Biochemist: The target is hemolysin from Granulibacter bethesdensis: MKKRNFEEAKTRAELMLRDRVKFIEIPDDINILDDQFIQGDGFWIFFMNKNITLHPEDWFLKQFSAYIVGETGGGGYMRDLRKNPIELQKALDGLAIAYRSNTDK

The starting antibody Fv, numbered sequentially along each chain, is: VH: QVQLLQGGAGLLKPSETLSLTCAVYGGSLSDYLWSWIRQPPGKGLEWIGEIAYRGRTNYNPSLESRISISVDTSKNQVFLRVRFVTAADTAVYFCSGGSYDPDIDRETRIWGQGTMVTVSS VL: DIVMTQSPLSLPVTPGEPASISCRSSQSYLGYLANDNIVWYLQKPGQAPHLLIYLGSKLASGVPGRFSGSGSGTDFTLKISRVEVEDVGVYYCMQIYKFPLTFGQGTKLEIK

The two are predicted to dock like this:
Amino acid sequence: MKKRNFEEAKTRAELMLRDRVKFIEIPDDINILDDQFIQGDGFWIFFMNKNITLHPEDWFLKQFSAYIVGETGGGGYMRDLRKNPIELQKALDGLAIAYRSNTDK
Amino acid sequence: QVQLLQGGAGLLKPSETLSLTCAVYGGSLSDYLWSWIRQPPGKGLEWIGEIAYRGRTNYNPSLESRISISVDTSKNQVFLRVRFVTAADTAVYFCSGGSYDPDIDRETRIWGQGTMVTVSS
Amino acid sequence: DIVMTQSPLSLPVTPGEPASISCRSSQSYLGYLANDNIVWYLQKPGQAPHLLIYLGSKLASGVPGRFSGSGSGTDFTLKISRVEVEDVGVYYCMQIYKFPLTFGQGTKLEIK
């Protein structure tokens, strides 16, 4: 199975986020993704740009604003854990197990 | 401190329309996602649906053809209507408002006192 | 619809003893992170439900530290380290992963 490179993974994350924010007004001068990303073992994590204005009805978007893209497929969303390094490291370890199993299966 | 005070008719005949109100005090409709939840006597909770101040709704598919949720900004109130009621609609109905602050991962949740609705057989 | 199944449905406890309530979902979320989609409510006798735990493990404002939540995959747990008389009521898990939002059938905690 062909591995995604970074640009393919970033494009995938942008598509996932674009679908979720299609009814939200986004300033022309900001990117939809934050510049920061995390590369894990078999996956990347991208983050929604924090300057996007969100409302109460955007609950799920606010609560799960990080986007997981697998190197060989798969993905999802999760909480943005960048402000909690201990929980972040636990999540990275768990995701590595899941995404190694997906790629090596 | 935001408080929710519920009102509306509590006794109905079959085929009538249930109309319930949820008046919001000490806060703005625009700050919360508003929900209706019901609980038949002696049974568990059922999510009916939600509405945002700007009008977006999501309804439980099991009820979608018979319900509407709306807001009245001039009265700072949230409404639930259920058409063609039957005995199965007998329940306590709750309104609830929720907000989520992603900067601190904090949920705030407020509830009305509940309105007992009985549909006669 | 996602079915949330609680056990036990009735949980008599002696004050000061621990309690544990299980909640299982009919569909798997992203395994390790699934607990973030779980909310726990307590409905005390004669009251509306109130938020107890959100994001599967975070305590709502005013909730005592004896409450905790955890889980993964399809299995989620609420624990009370030492039950107090004020903890009586019905506990509900709820999933927020997929519409319609659905509750478990409830677990009635009572003092024996």

Structural biologist: Every structure and binding outcome here is a computed prediction, not a measurement.

Biochemist: Does mutating heavy arginine 56 and aspartate 103 to serine strengthen binding?

Structural biologist: No, predicted binding gets weaker. In CDR-H2, Arg56 forms a salt bridge with target Asp58 and hydrogen-bonds to the Glu57 backbone; serine does neither. Heavy position 103 makes no lasting contact either way, so losing arginine is the likelier cause.

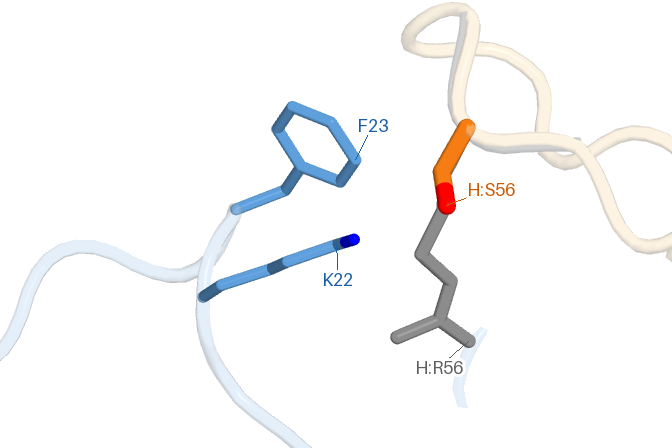
Heavy arginine 56 (gray, overlaid on the new pose) to serine (orange), with target Lys22 and Phe23 (blue). In every panel, a dashed line is a polar contact in that particular model; some don't hold up in repeat predictions, and the text doesn't count them.

Biochemist: Will the mutant with heavy aspartate 31 to tyrosine and light leucine 33 to aspartate bind worse?

Structural biologist: Yes, it is predicted to. The tyrosine rests against target Pro56, but the aspartate gives up leucine's hydrophobic contacts with target Met78 and Leu95, and the antibody shifts. A charge probably suits that patch poorly.

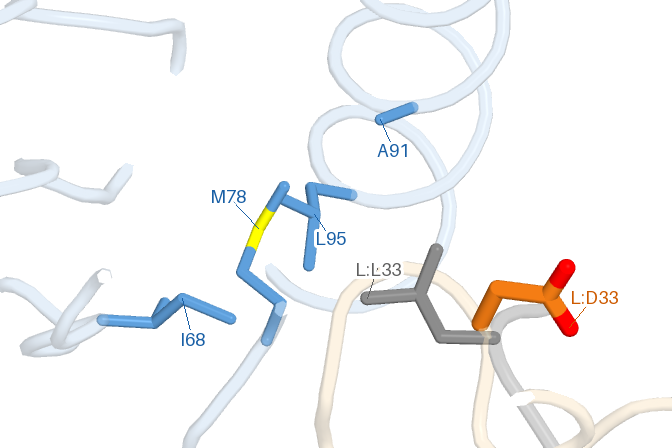
Light leucine 33 to aspartate, with target Met78 and Leu95.

Biochemist: Tell me whether heavy arginine 109 to glutamate with light aspartate 36 to tryptophan leaves binding better or worse.

Structural biologist: Far worse, by prediction. Light Asp36 pairs with target Arg79, a salt bridge tryptophan cannot make, while heavy Arg109 only grazes target Trp59. The mutant has no reliable modelled placement, so its contacts are unknown.

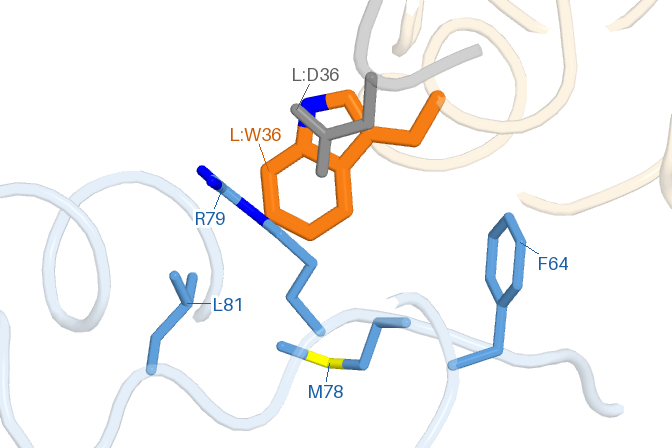
Light aspartate 36 to tryptophan, with target Phe64 and Arg79.

Biochemist: Do heavy tyrosine 32 to valine and arginine 109 to leucine strengthen binding?

Structural biologist: No, modelled binding gets much weaker. The antibody shifts, and heavy Arg56 and Tyr100 lose hydrogen bonds to the target. Both replaced residues only skim the target, so their own contacts hardly explain this; they may support the loops.

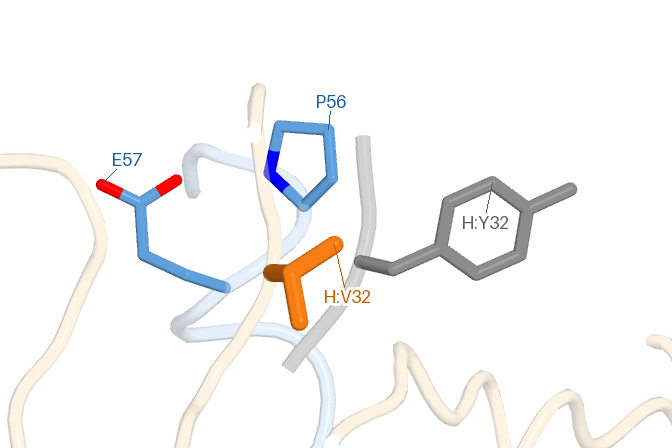
Heavy tyrosine 32 to valine, with target Pro56 and Glu57.

Biochemist: Is light aspartate 36 to arginine with leucine 55 to tyrosine going to bind worse?

Structural biologist: Yes, worse in the prediction. The tyrosine hydrogen-bonds to target Gln63 but lacks leucine's contacts with Phe64 and Arg79, and the pose moves. The new arginine puts positive charge beside target Arg79, probably turning attraction into repulsion.

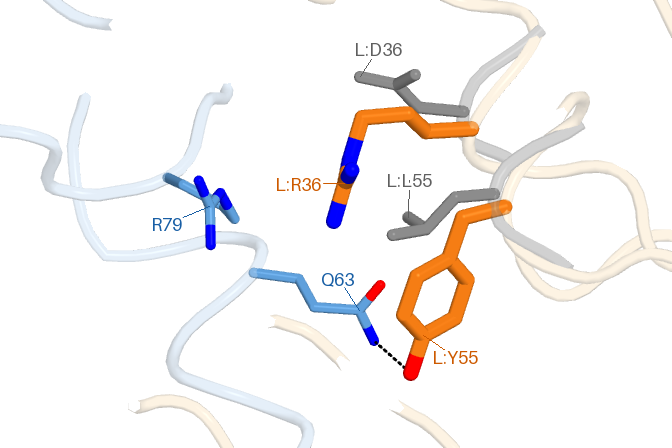
Light aspartate 36 to arginine and leucine 55 to tyrosine, old binder overlaid on the new pose, with target Gln63 and Arg79.

Biochemist: Is binding better or worse with heavy arginine 54 to tyrosine and light isoleucine 96 to methionine?

Structural biologist: Worse, as computed. Tyrosine still touches target Glu57 but loses arginine's salt bridge to it and hydrogen bond to His55. In CDR-L3, methionine trades target Phe60 and Phe64 for Trp59. Either change could be responsible.

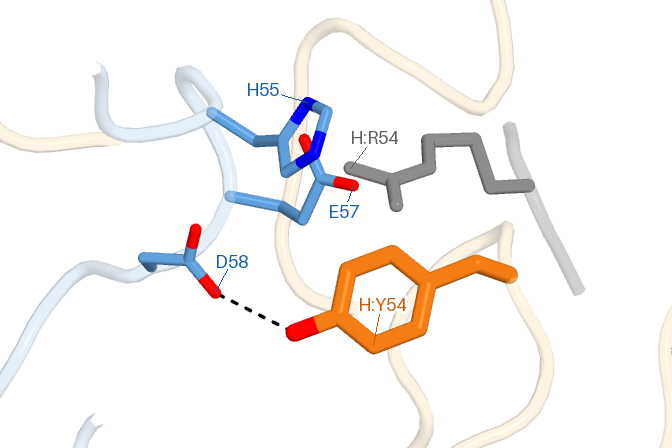
Heavy arginine 54 to tyrosine, with target His55 and Glu57.

Biochemist: Do heavy tyrosine 32 to methionine and glycine 98 to valine strengthen binding?

Structural biologist: Yes, predicted binding strengthens, and this mutant becomes the current lead. Valine gives CDR-H3 a hydrophobic side chain against target Trp59, which glycine scarcely reaches, while methionine stays peripheral. Heavy Glu107 gains a hydrogen bond to target Gln63, though others are lost. Covering the tryptophan plausibly helps, but neither mutation is tested alone.

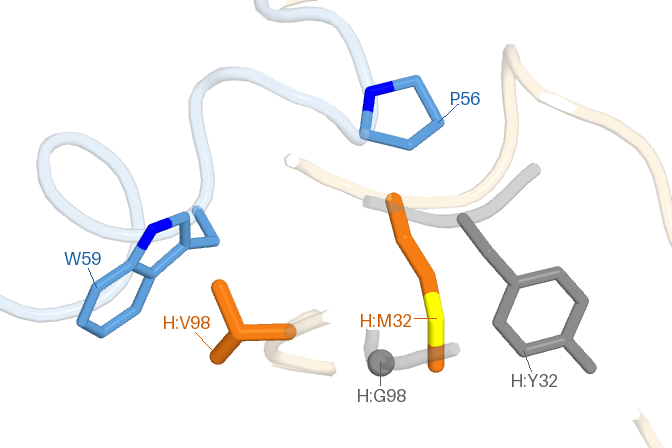
Heavy tyrosine 32 to methionine and glycine 98 to valine, with target Pro56 and Trp59.

Biochemist: Will heavy alanine 52 to leucine with tyrosine 100 to glutamine bind worse than that lead?

Structural biologist: Yes, far worse in the model, with no dependable pose. In the lead, heavy Ala52 sits against target Glu57, and heavy Tyr100 spans target Trp59, Lys62 and Gln63. Leucine may crowd its site, and glutamine lacks the broad aromatic face.

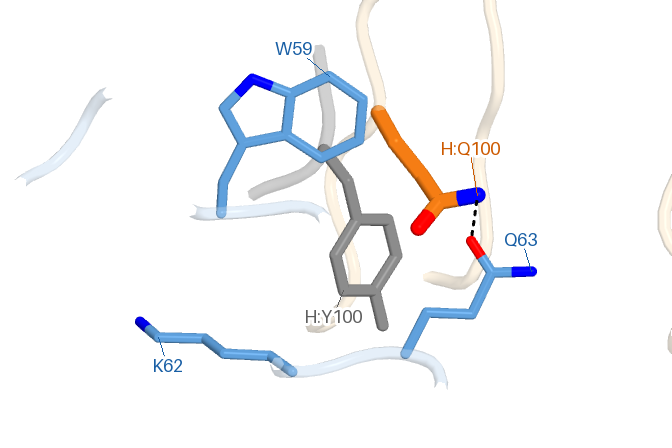
Heavy tyrosine 100 to glutamine, with target Trp59, Lys62 and Gln63.

Biochemist: Tell me how heavy valine 98 to leucine with arginine 109 to phenylalanine compares.

Structural biologist: Predicted binding is far worse. Both positions lie near target Trp59, where leucine might not fit as valine does, but the mutant's placement is too uncertain to tell. Every mutant replacing heavy Arg109 fares very poorly, though always alongside another mutation.

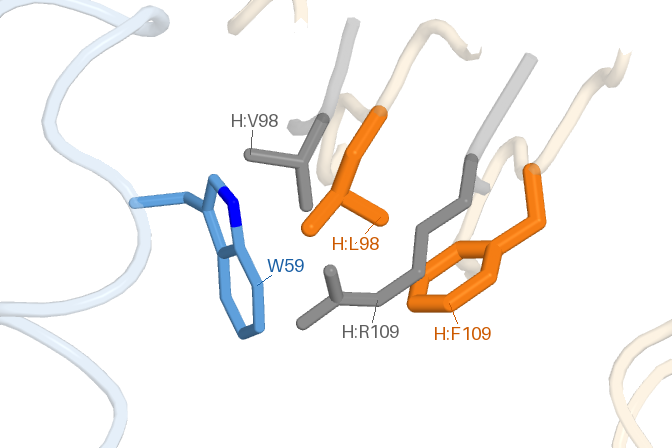
Heavy valine 98 to leucine and arginine 109 to phenylalanine, with target Trp59.

Biochemist: Do light leucine 33 to proline and tyrosine 97 to histidine strengthen binding?

Structural biologist: Yes, computed binding improves, and both join the current lead. Proline abandons target Met78 and Leu95, but histidine lies against target Tyr77 and hydrogen-bonds to it, where tyrosine offers just a backbone bond. Light Leu30 gains packing and a backbone pairing with that same Tyr77, and heavy Asp105 regains a salt bridge to target Arg79. Proline may favorably reshape CDR-L1, though the credit cannot be divided.

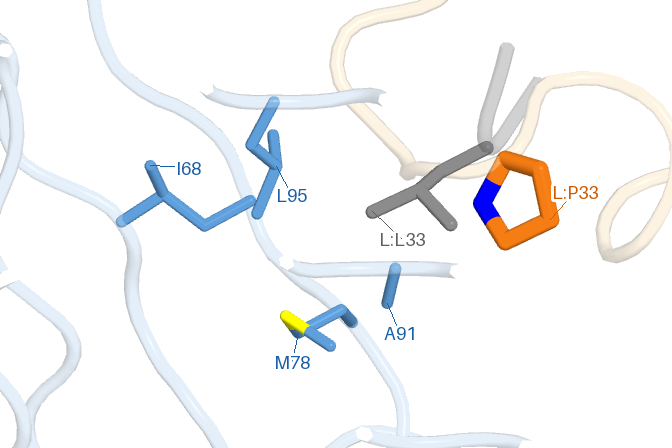
Light leucine 33 to proline, with target Met78 and Leu95.

Biochemist: Is heavy valine 98 to proline with light leucine 30 to isoleucine going to bind worse?

Structural biologist: Yes, the prediction is far worse, and no trustworthy pose emerges. The original residues engage target Trp59 and Tyr77 respectively. Proline and beta-branched isoleucine both restrict the backbone, which could distort either loop.

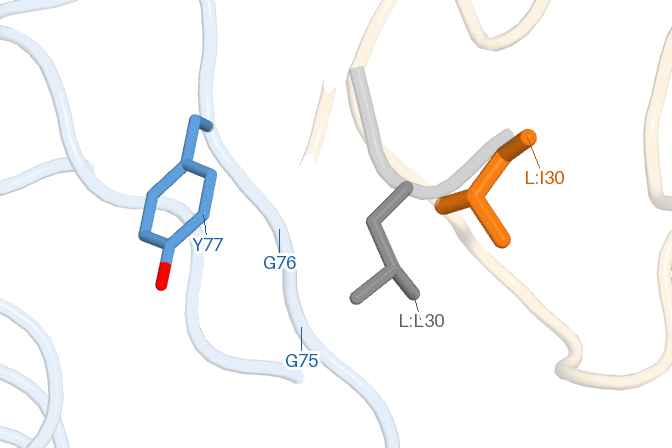
Light leucine 30 to isoleucine, with target Gly75, Gly76 and Tyr77.

Biochemist: Do light tyrosine 32 to aspartate and isoleucine 96 to leucine leave binding better or worse?

Structural biologist: Much worse, as modelled. Light Tyr32 pairs its backbone with target Tyr77 and lies on the target helix at Ala91, Gly94 and Leu95; aspartate only brushes the area. Leucine loses isoleucine's hold on target Trp59, Phe60 and Phe64, hinting that shape matters as well as hydrophobicity.

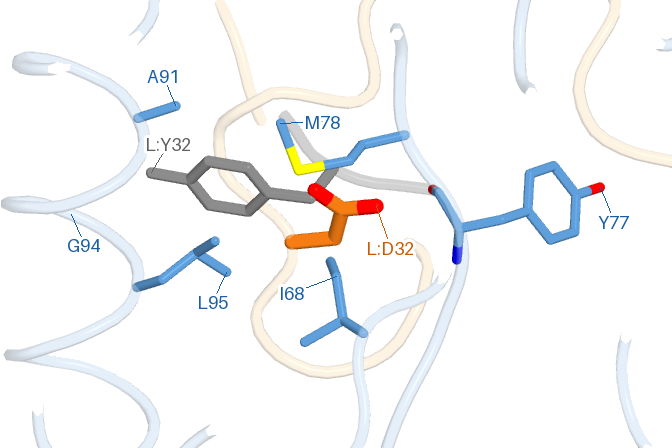
Light tyrosine 32 to aspartate, with target Tyr77, Ala91 and Leu95.

Biochemist: Do heavy serine 99 to aspartate and light tyrosine 32 to lysine strengthen binding?

Structural biologist: No, expected binding gets far weaker. The aspartate gains a salt bridge to target Lys62, but lysine loses the helix packing, and light positions 30 and 32 both unpair from target Tyr77. The new bridge apparently cannot compensate.

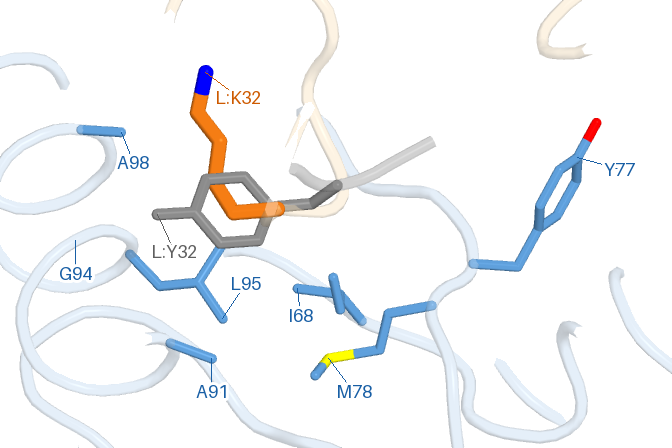
Light tyrosine 32 to lysine, with target Ile68, Met78 and Leu95.

Biochemist: Will heavy arginine 56 to lysine with light histidine 97 to isoleucine bind worse?

Structural biologist: Yes, far worse by prediction. Lysine keeps the charge yet loses the bridge to target Asp58. Isoleucine touches target Phe60, Phe64 and Tyr77 and makes a backbone bond to Arg20, but hydrogen bonds from light His97 and Asn37 to target Tyr77 disappear. The lost polar contacts seem to outweigh the gains.

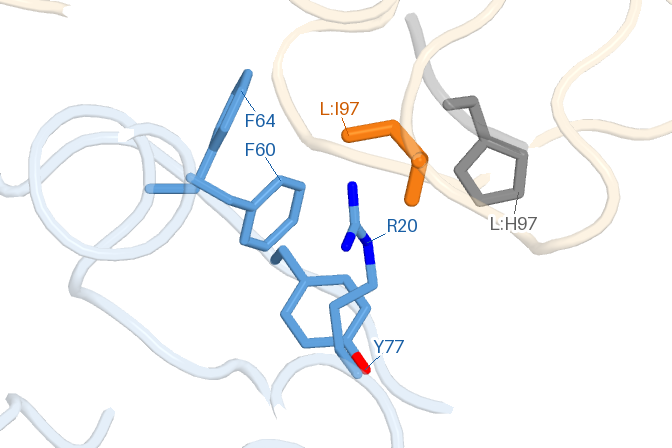
Light histidine 97 to isoleucine, with target Arg20, Phe60, Phe64 and Tyr77.

Biochemist: Is heavy arginine 56 to lysine with light tyrosine 32 to serine better or worse than the current lead?

Structural biologist: Far worse in the model. The bridge to target Asp58 goes again, and serine is probably too small to reach the helix. Light Leu30 and Asn37 also release target Tyr77.

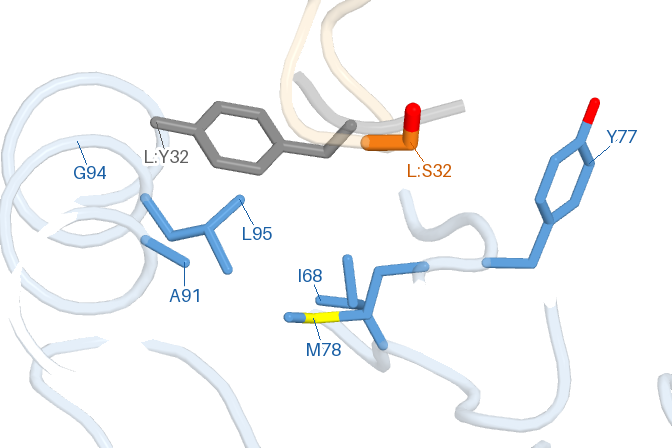
Light tyrosine 32 to serine, with target Ile68, Tyr77 and Leu95.

Biochemist: Do light tyrosine 54 to glutamate and isoleucine 96 to glutamine strengthen binding?

Structural biologist: No, predicted binding falls sharply. Framework Tyr54 merely grazes target Gln63, and glutamate makes no stable contact. Polar glutamine leaves the target's Trp59, Phe60 and Phe64 cluster, probably the greater loss, and CDR-L1 again loses bonds to target Tyr77.

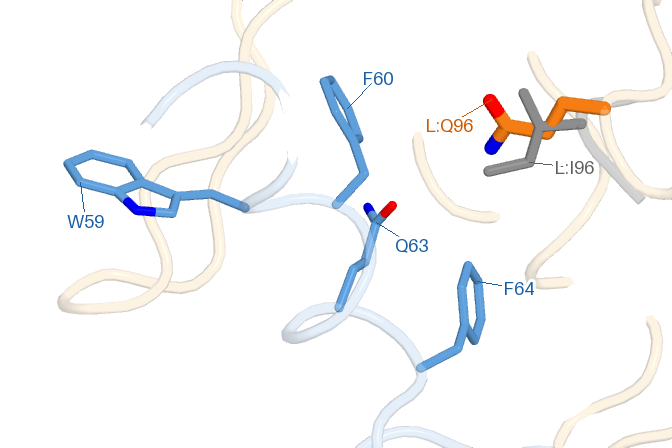
Light isoleucine 96 to glutamine, with target Trp59, Phe60 and Phe64.

Biochemist: Will heavy valine 98 to isoleucine with light tyrosine 32 to phenylalanine bind worse?

Structural biologist: No, about equally by prediction, so the current lead stays. Isoleucine still meets target Trp59, and phenylalanine preserves the helix packing and backbone pairing with target Tyr77. The ring appears to matter more than its hydroxyl.

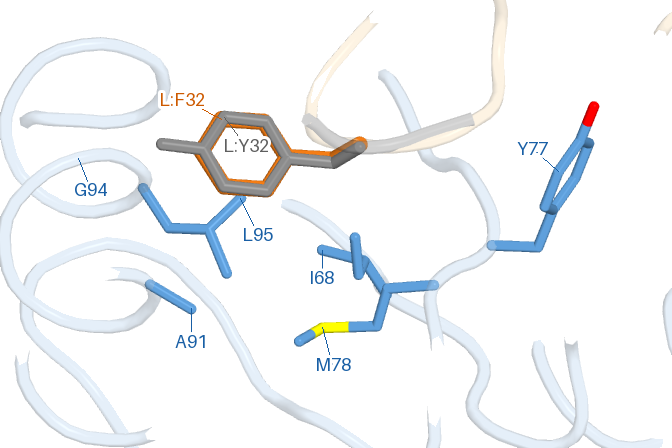
Light tyrosine 32 to phenylalanine, with target Tyr77, Ala91 and Leu95.

Biochemist: Which design is best overall, and what does this target want?

Structural biologist: The best predicted binder carries heavy Met32 and Val98 with light Pro33 and His97: VH: QVQLLQGGAGLLKPSETLSLTCAVYGGSLSDMLWSWIRQPPGKGLEWIGEIAYRGRTNYNPSLESRISISVDTSKNQVFLRVRFVTAADTAVYFCSGVSYDPDIDRETRIWGQGTMVTVSS VL: DIVMTQSPLSLPVTPGEPASISCRSSQSYLGYPANDNIVWYLQKPGQAPHLLIYLGSKLASGVPGRFSGSGSGTDFTLKISRVEVEDVGVYYCMQIHKFPLTFGQGTKLEIK

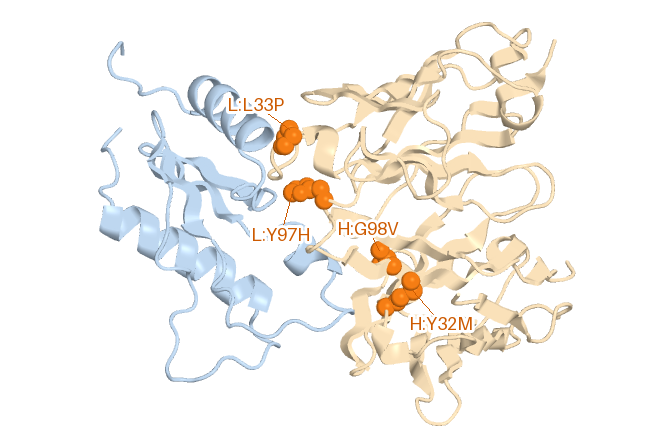
The final complex, with target pale blue, binder pale orange and mutated side chains as orange spheres.

The predictions favor hydrophobic cover for target Trp59, Phe60 and Phe64, from valine or isoleucine at heavy 98, heavy Tyr100 and light Ile96. They favor an aromatic ring at light 32 against the helix, and hydrogen bonds to target Tyr77 from light Leu30, Tyr32, Asn37 and His97. Around these sit complementary charges: heavy Arg54 and Arg56 for target Glu57 and Asp58, and heavy Asp105 and light Asp36 for target Arg79.

They disfavor small or charged residues at light 32, positive charge at light 36, and replacing light Ile96 or heavy Arg56 or Arg109. Because the mutations come in pairs, each single-position preference remains an inference.